Fitting a helical minibinder to a Bacillus wiedmannii CdiI protein

A surface that mixes hydrophobic side chains with charged ones poses a double problem: a binder has to cover the greasy parts while leaving the nearby charges either solvated or suitably paired. This site, on a CdiI immunity protein domain-containing protein from Bacillus wiedmannii, is such a surface, mostly helical, with leucines and isoleucines lying among glutamates and basic residues. All structures and outcomes here were computed, not measured.

Target sequence: MDKIPPILLTNIDTLDAVFQFLAGTFHQDTFYEDALKELLEETHKEYLQDAIVFLSEFLKNDYSSEEKREYIRYSADGIYFEGLEITPLEWLENIVEILKQTVRVY

Starting binder, 87 residues: SHSALFKEFFSRLDEIRKDLKNASPEEADKEFLERGKKVKEEVLEKFFKEGKITEEQKEKLSESLNFFIDIIKNILVRALKIKEANQ

A model of the two together, with the target as the first chain:
């Protein structure tokens, strides 16, 4: 609650799911590449399918790009996006695409 | 902002995956890597020639795209091994 940006007071179920996914997967003590490999190798297909849904809903929301980038940075606070040559928004779009390709091969 | 670059890259990787859905695990491992690296080089060169990325950005993006190729390749190969074992 104390660190939730103001734009988050609508659509709470989707935003909470996005936060729990990003904070739980990409926390400060891991490199995102290792965390992603671990997620894809160890996580049930159904969970990945659910993540695709709520992440895609978040990406399609009417929030501005700046608001979305701020929320992604807040939620995945272990990631140094400037080192990736990828904005937080681009990064999340890429993660969703990787999840989609993962579920397609199973 | 490299969204167009990523969209084109992943779209082309998905076509490679479709082409290899019935390959042996060994064929998929080799072919996805080779074709994926070629797609990466073509996409990066295209955006570089169009002036949309610098040489330094191209190098950094190349590292990220290599990682995506590897992770998708391994997922595909694992799925094909499971399919082969169940036949």
């Amino acid at each position: 609650m104390d660190k939730i940006p103001p734009i988050l007071l609508t659509n709470i179920d989707t935003l909470d799911a996005v936060f729990q996914f990003l904070a739980g997967t990409f926390h400060q003590d891991t490199f995102y590449e290792d965390a992603l490999k671990e997620l894809l190798e160890e996580t049930h297909k159904e969970y990945l399918q659910d993540a695709i849904v709520f992440l895609s809903e978040f990406l399609k929301n009417d929030y501005s790009s700046e608001e979305k980038r701020e929320y992604i940075r807040y939620s995945a606070d272990g990631i140094y996006f400037e080192g990736l040559e990828i904005t937080p928004l681009e990064w999340l779009e890429n993660i969703v695409e990787i999840l989609k390709q993962t579920v397609r091969v199973y | 902002s490299h969204s167009a670059l990523f969209k084109e890259f992943f779209s082309r990787l998905d076509e490679i995956r479709k082409d290899l859905k019935n390959a042996s695990p060994e064929e998929a491992d080799k072919e996805f890597l080779e074709r994926g690296k070629k797609v990466k080089e073509e996409v990066l060169e295209k955006f570089f020639k169009e002036g949309k990325i610098t040489e330094e950005q191209k190098e950094k993006l190349s590292e990220s795209l290599n990682f995506f190729i590897d992770i998708i390749k391994n997922i595909l190969v694992r799925a094909l091994k499971i399919k082969e074992a169940n036949q």

In the starting model, the binder's helix 1 ran along the target helix that carries E90 through V105. Its helix 3 reached from the target's loop residue E85, across L36 and L40, to Y106. Each trial mutated the current lead, meaning the best binder up to that point.

Trial 1 combined Q57N and R78M in helix 3, and predicted binding weakened greatly. Binder Q57 had hydrogen-bonded to target E85, and binder R78 to target Y106, at opposite ends of the site. The double mutant could not be placed reliably on the target, and this trial alone could not apportion the blame. The starting design remained the current lead.

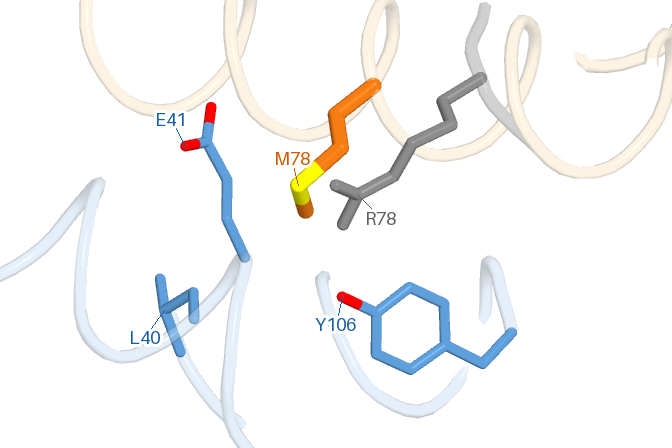
R78M beside target L40, E41 and Y106, with the old side chain gray, the new one orange and target residues blue. These views use one predicted model apiece and draw its polar contacts as dashes; the text follows the consensus of the predictions, so the two can differ.

Trial 2 set F10L, in helix 1, against the current lead, and modelled binding was far weaker. The phenylalanine had lain against target N94, E97 and I98, with a backbone hydrogen bond to Q101. The leucine variant had no dependable pose and was dropped. Hydrophobicity alone seemed insufficient where a broad, flat ring had covered the target helix.

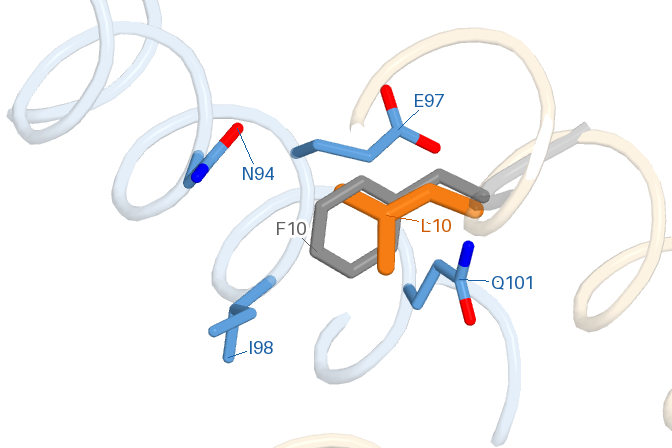
F10L laid onto the earlier design's pose, with target N94, E97, I98 and Q101.

Trial 3 made the helix 3 variant N74D, which was predicted to associate more readily than the current lead. Neither the amide nor the carboxylate kept a steady contact with the target, and binder I75 lost its packing against target Y106, so the contacts did not explain the gain. N74D was carried forward.

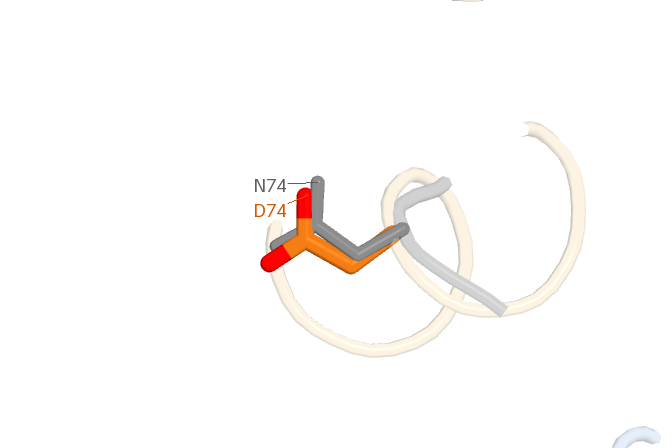
N74D, with no target residue near enough to be drawn.

In trial 4, the binder bearing F6N in helix 1 was expected to engage far less tightly. The ring had rested on target I86, E90 and N94, where a loop meets a helix. A small polar amide probably could not replace that nonpolar cover. No convincing bound arrangement emerged, and the phenylalanine stayed.

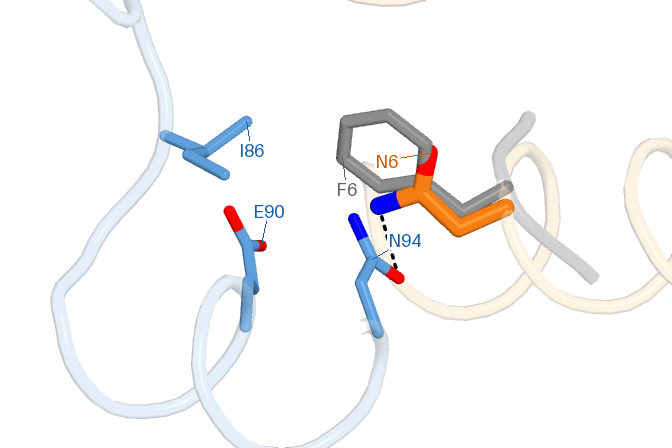
F6N with target I86, E90 and N94.

After H2R in trial 5, the computed affinity was much lower. In the binder's N-terminal loop, histidine had packed against and hydrogen-bonded to target E85, with a backbone hydrogen bond to E90. Arginine instead bonded to the backbone of target E85 and lay against E90 in a salt bridge. That looked attractive, but binder S3 lost its bond to target E90, while binder Q57 lost its bond and L61 its packing to target E85. Those losses may have outweighed the new ion pair, and H2R was discarded.

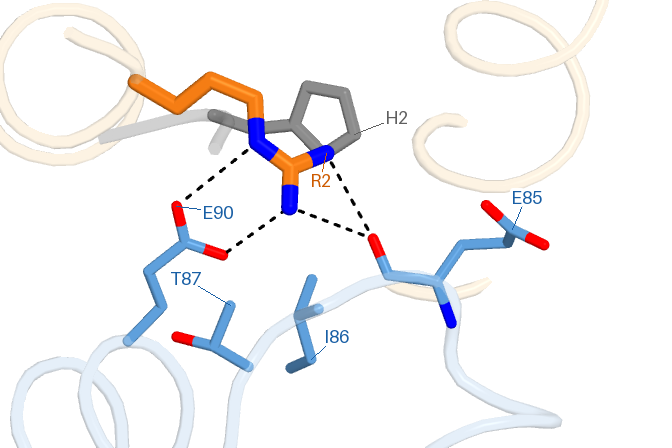
H2R with target E85, I86, T87 and E90.

Trial 6 concerned I72M in helix 3, and predicted binding held about level. Isoleucine had only grazed target Q101, whereas the longer methionine packed against both I98 and Q101. Binder D14 also gained packing on target Q101, but binder F67 lost it on target K37. The extra reach brought no clear benefit, and the current lead was unchanged.

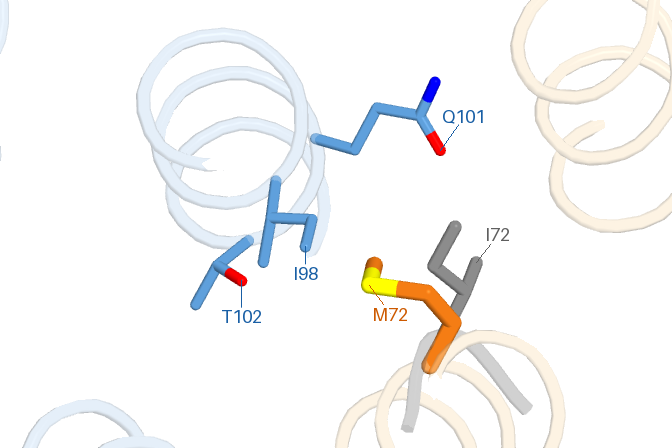
I72M with target I98, Q101 and T102.

When F67M and F68N were applied together in trial 7, the modelled interaction weakened. In the middle of helix 3, binder F67 had covered target Y32, E33, L36 and K37, and binder F68 had covered target N94 and I98. Methionine merely brushed target Y32 and E33, while asparagine stayed against I98 and hydrogen-bonded to Y32. Binder I71 traded target L40 for E33, binder D70 came near the like charge of target E33, and binder D74 gained a salt bridge to target K37. The new polar bonds apparently did not repay the lost aromatic packing, though neither mutation was tested alone. Both were left behind.

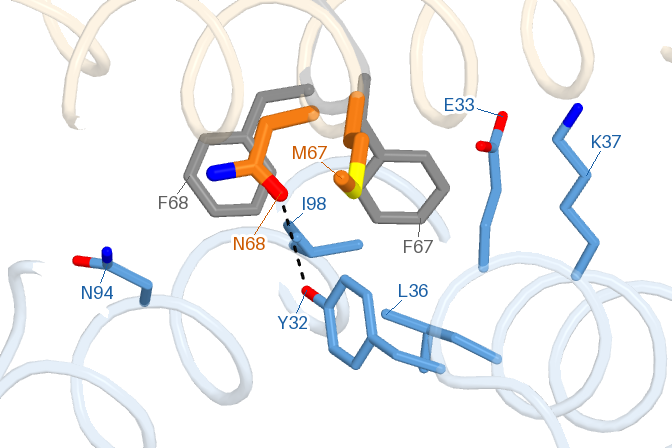
F67M and F68N with target Y32, E33, L36, K37, N94 and I98.

Trial 8 compared R78Y with the current lead, and the prediction was far weaker binding. In the current lead, this arginine late in helix 3 only skimmed target L40, E41 and Y106, and tyrosine skimmed the latter two. Binder D74 gained a salt bridge to target K37, but packing was lost between binder F67 and that lysine, and between binder H2 and target E85. A rigid, neutral ring may suit the neighborhood of target E41 less well than a flexible cation, although such light contacts hardly explained so large a drop. The arginine was retained.

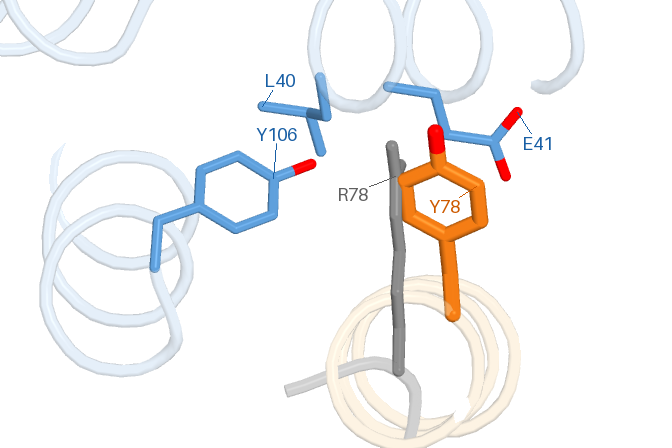
R78Y with target L40, E41 and Y106.

The H2K variant of trial 9 was predicted to associate about as readily as the current lead. Like arginine, lysine bonded to the backbone of target E85 and formed a salt bridge with E90, and binder S3 and L61 again lost their contacts. Unlike arginine, it kept the backbone hydrogen bond to target E90 and left binder Q57 bonded to target E85. That may be why two cations fared so differently. With no clear gain, H2K was not adopted.

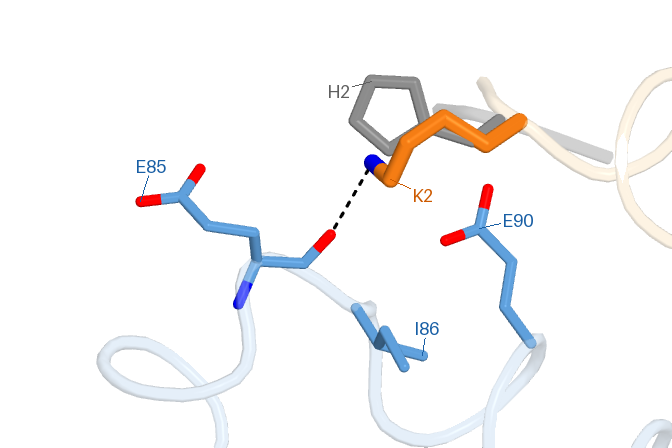
H2K with target E85, I86 and E90.

In trial 10, the binder carrying D14E in helix 1 and F67K in helix 3 was computed to engage far less tightly. Binder D14 had formed a salt bridge with target R104, and binder F67 had spread over target Y32, E33, L36 and K37. The variant yielded no trustworthy pose. Putting a charge against a leucine could be costly, but either mutation might have contributed, and neither was kept.

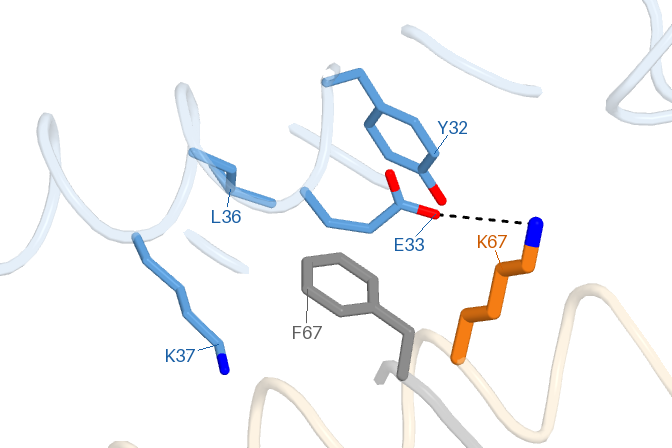
F67K with target Y32, E33, L36 and K37.

After Q57N alone, in trial 11, predicted affinity was lower. Asparagine, one methylene shorter than glutamine, still hydrogen-bonded to target E85 but no longer packed against it. Binder H2 also lost both its bond and its packing there, although binder R78 gained a bond to the backbone of target E41. Glutamine's length seemed to help organize the cluster around target E85, and it stayed. The milder loss than in trial 1 suggested that R78M had added to the damage there.

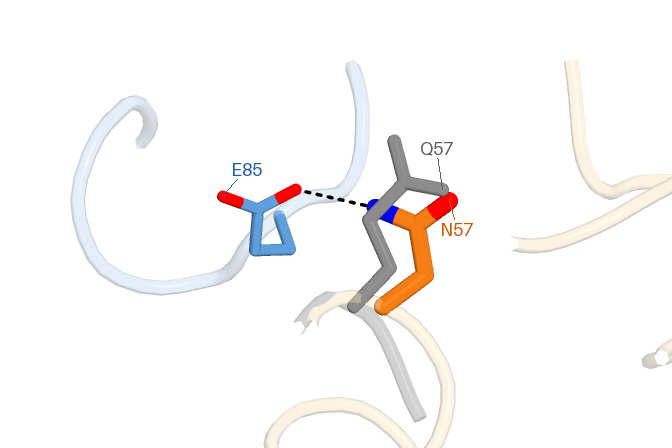
Q57N with target E85.

Trial 12 isolated D14E, and modelled binding worsened. The charge was the same, yet the salt bridge to target R104 gave way to glancing contact with Q101 and R104. Binder F10, R17 and I71 lost packing on target I98, V105 and L36, respectively, while binder S64 gained a bond to the backbone of target L84. The ion pair probably depended on aspartate's shorter reach, and D14E was rejected. The steeper fall in trial 10 implied a further cost from F67K.

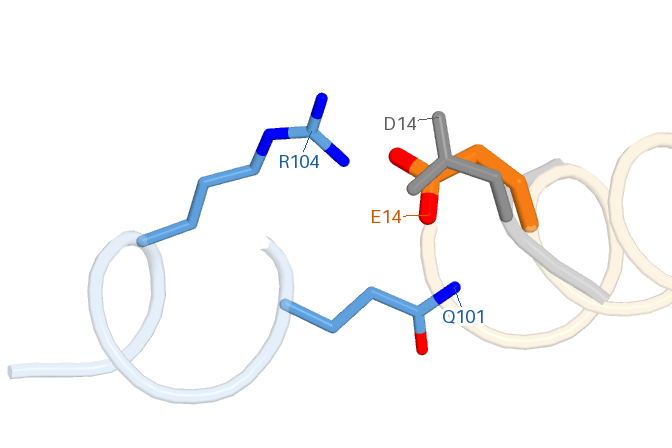
D14E with target Q101 and R104.

With R78Q in trial 13, the hold on the target was expected to weaken. Of arginine's light contacts with target L40, E41 and Y106, glutamine kept only the last. Binder S3 lost its bond to target E90, and binder R17 was no longer close to target R104. Like methionine and tyrosine, glutamine removed a positive charge near target E41, a plausible shared cost. The current lead stood.

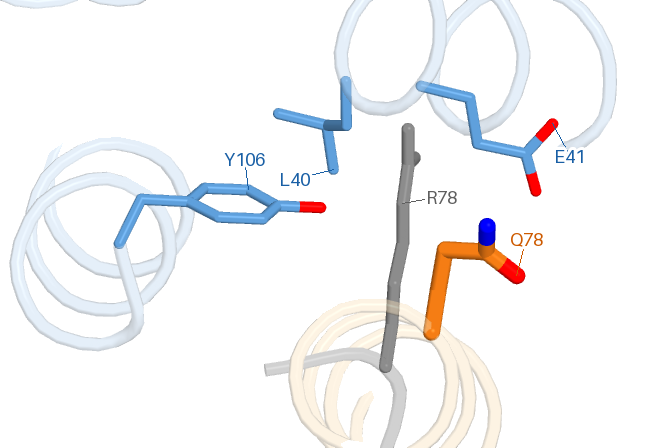
R78Q with target L40, E41 and Y106.

Trial 14 put R17S, in helix 1, against the current lead, and predicted binding was stronger. The arginine had packed against target R104 and V105, which brought two positive charges together. Serine made no lasting target contact, while binder D14 gained packing on target Q101 and binder I75 regained it on target Y106. Relief of the repulsion was probably worth more than the packing surrendered. R17S joined N74D in the current lead.

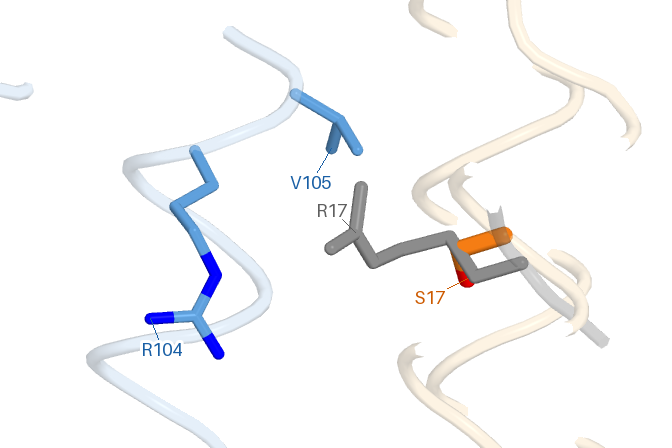
R17S with target R104 and V105.

Trial 15 paired I72L with I82E in helix 3, giving a variant computed to associate more readily. Leucine settled against target I98 and Q101, where isoleucine had only grazed Q101. Binder I82 had made no steady contact, and its glutamate replacement lightly touched target Y106, whose packing partner switched from binder I75 to A79. It was tempting to credit the leucine, but methionine had reached the same residues without benefit, and neither mutation was isolated. Both were carried forward.

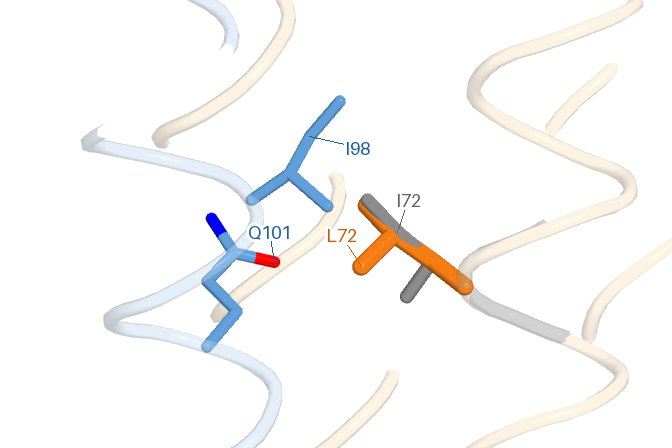
I72L with target I98 and Q101.

In trial 16, the binder bearing Q57M and K60L, early in helix 3, was predicted to engage far less tightly. Both new side chains packed against target E85, as the old ones had, but glutamine's hydrogen bond was gone. Binder H2 lost its hold on target E85, and binder S3 its bond to target E90. Surrounding a carboxylate with nonpolar groups, while removing a donor and a nearby cation, probably left its charge poorly satisfied. The separate effects were unresolved, and the pair was dropped.

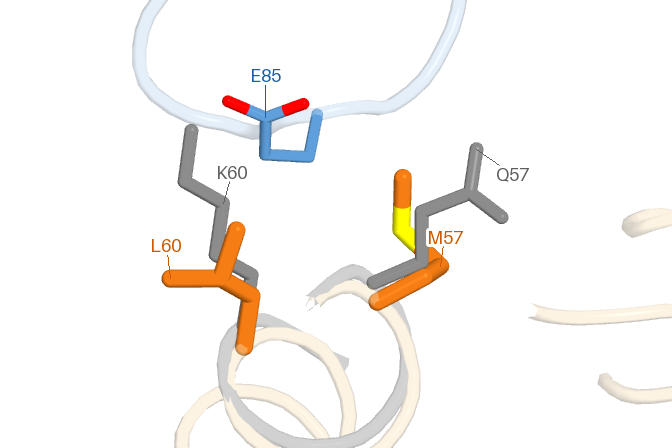
Q57M and K60L with target E85.

After F10Y in trial 17, computed affinity was much lower. Tyrosine added only a hydroxyl to the ring that had lain on target N94, E97 and I98, yet the variant could not be positioned with confidence. The hydroxyl may have lacked room or a bonding partner. Together with F10L, this suggested a site particular about both shape and polarity, and the phenylalanine remained.

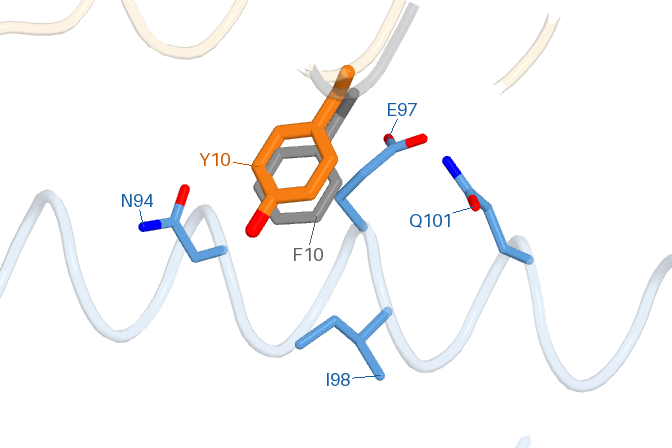
F10Y with target N94, E97, I98 and Q101.

The best design overall came from trial 15 and carried R17S, I72L, N74D and I82E. It was predicted to bind far better than the start. Its confidently modelled interface also included a salt bridge from binder D70 to target K37, and hydrogen bonds from binder R78 to target Y106 and the backbone of E41.

Final sequence: SHSALFKEFFSRLDEISKDLKNASPEEADKEFLERGKKVKEEVLEKFFKEGKITEEQKEKLSESLNFFIDILKDILVRALKEKEANQ

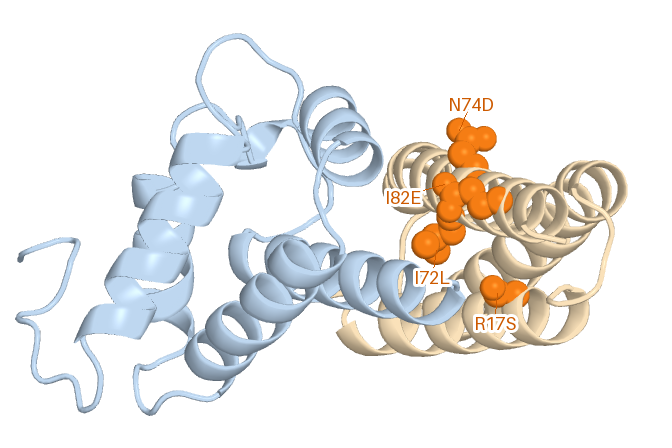
The whole final complex, with the target pale blue, the binder pale orange and the side chains that differ from the start as orange spheres.

For this target, the predictions favored phenylalanines at binder positions 6 and 10 and, on evidence from paired mutations, at 67 and 68, with aliphatic residues at 71, 72 and 75 continuing the packing. Around target E85 and E90 they favored a polar cluster on the binder: histidine or lysine at 2, glutamine at 57 and probably lysine at 60. Facing target R104, they preferred aspartate at binder position 14 and serine over arginine at 17. Arginine was preferred at binder position 78, as was aspartate at 74 for unclear reasons, and L72 and E82 were supported only as a pair. The predictions argued against shrinking the aromatic side chains or making them polar, placing arginine at binder position 2, enclosing target E85 in hydrocarbon, and changing the reach of binder D14 or Q57 by even one methylene.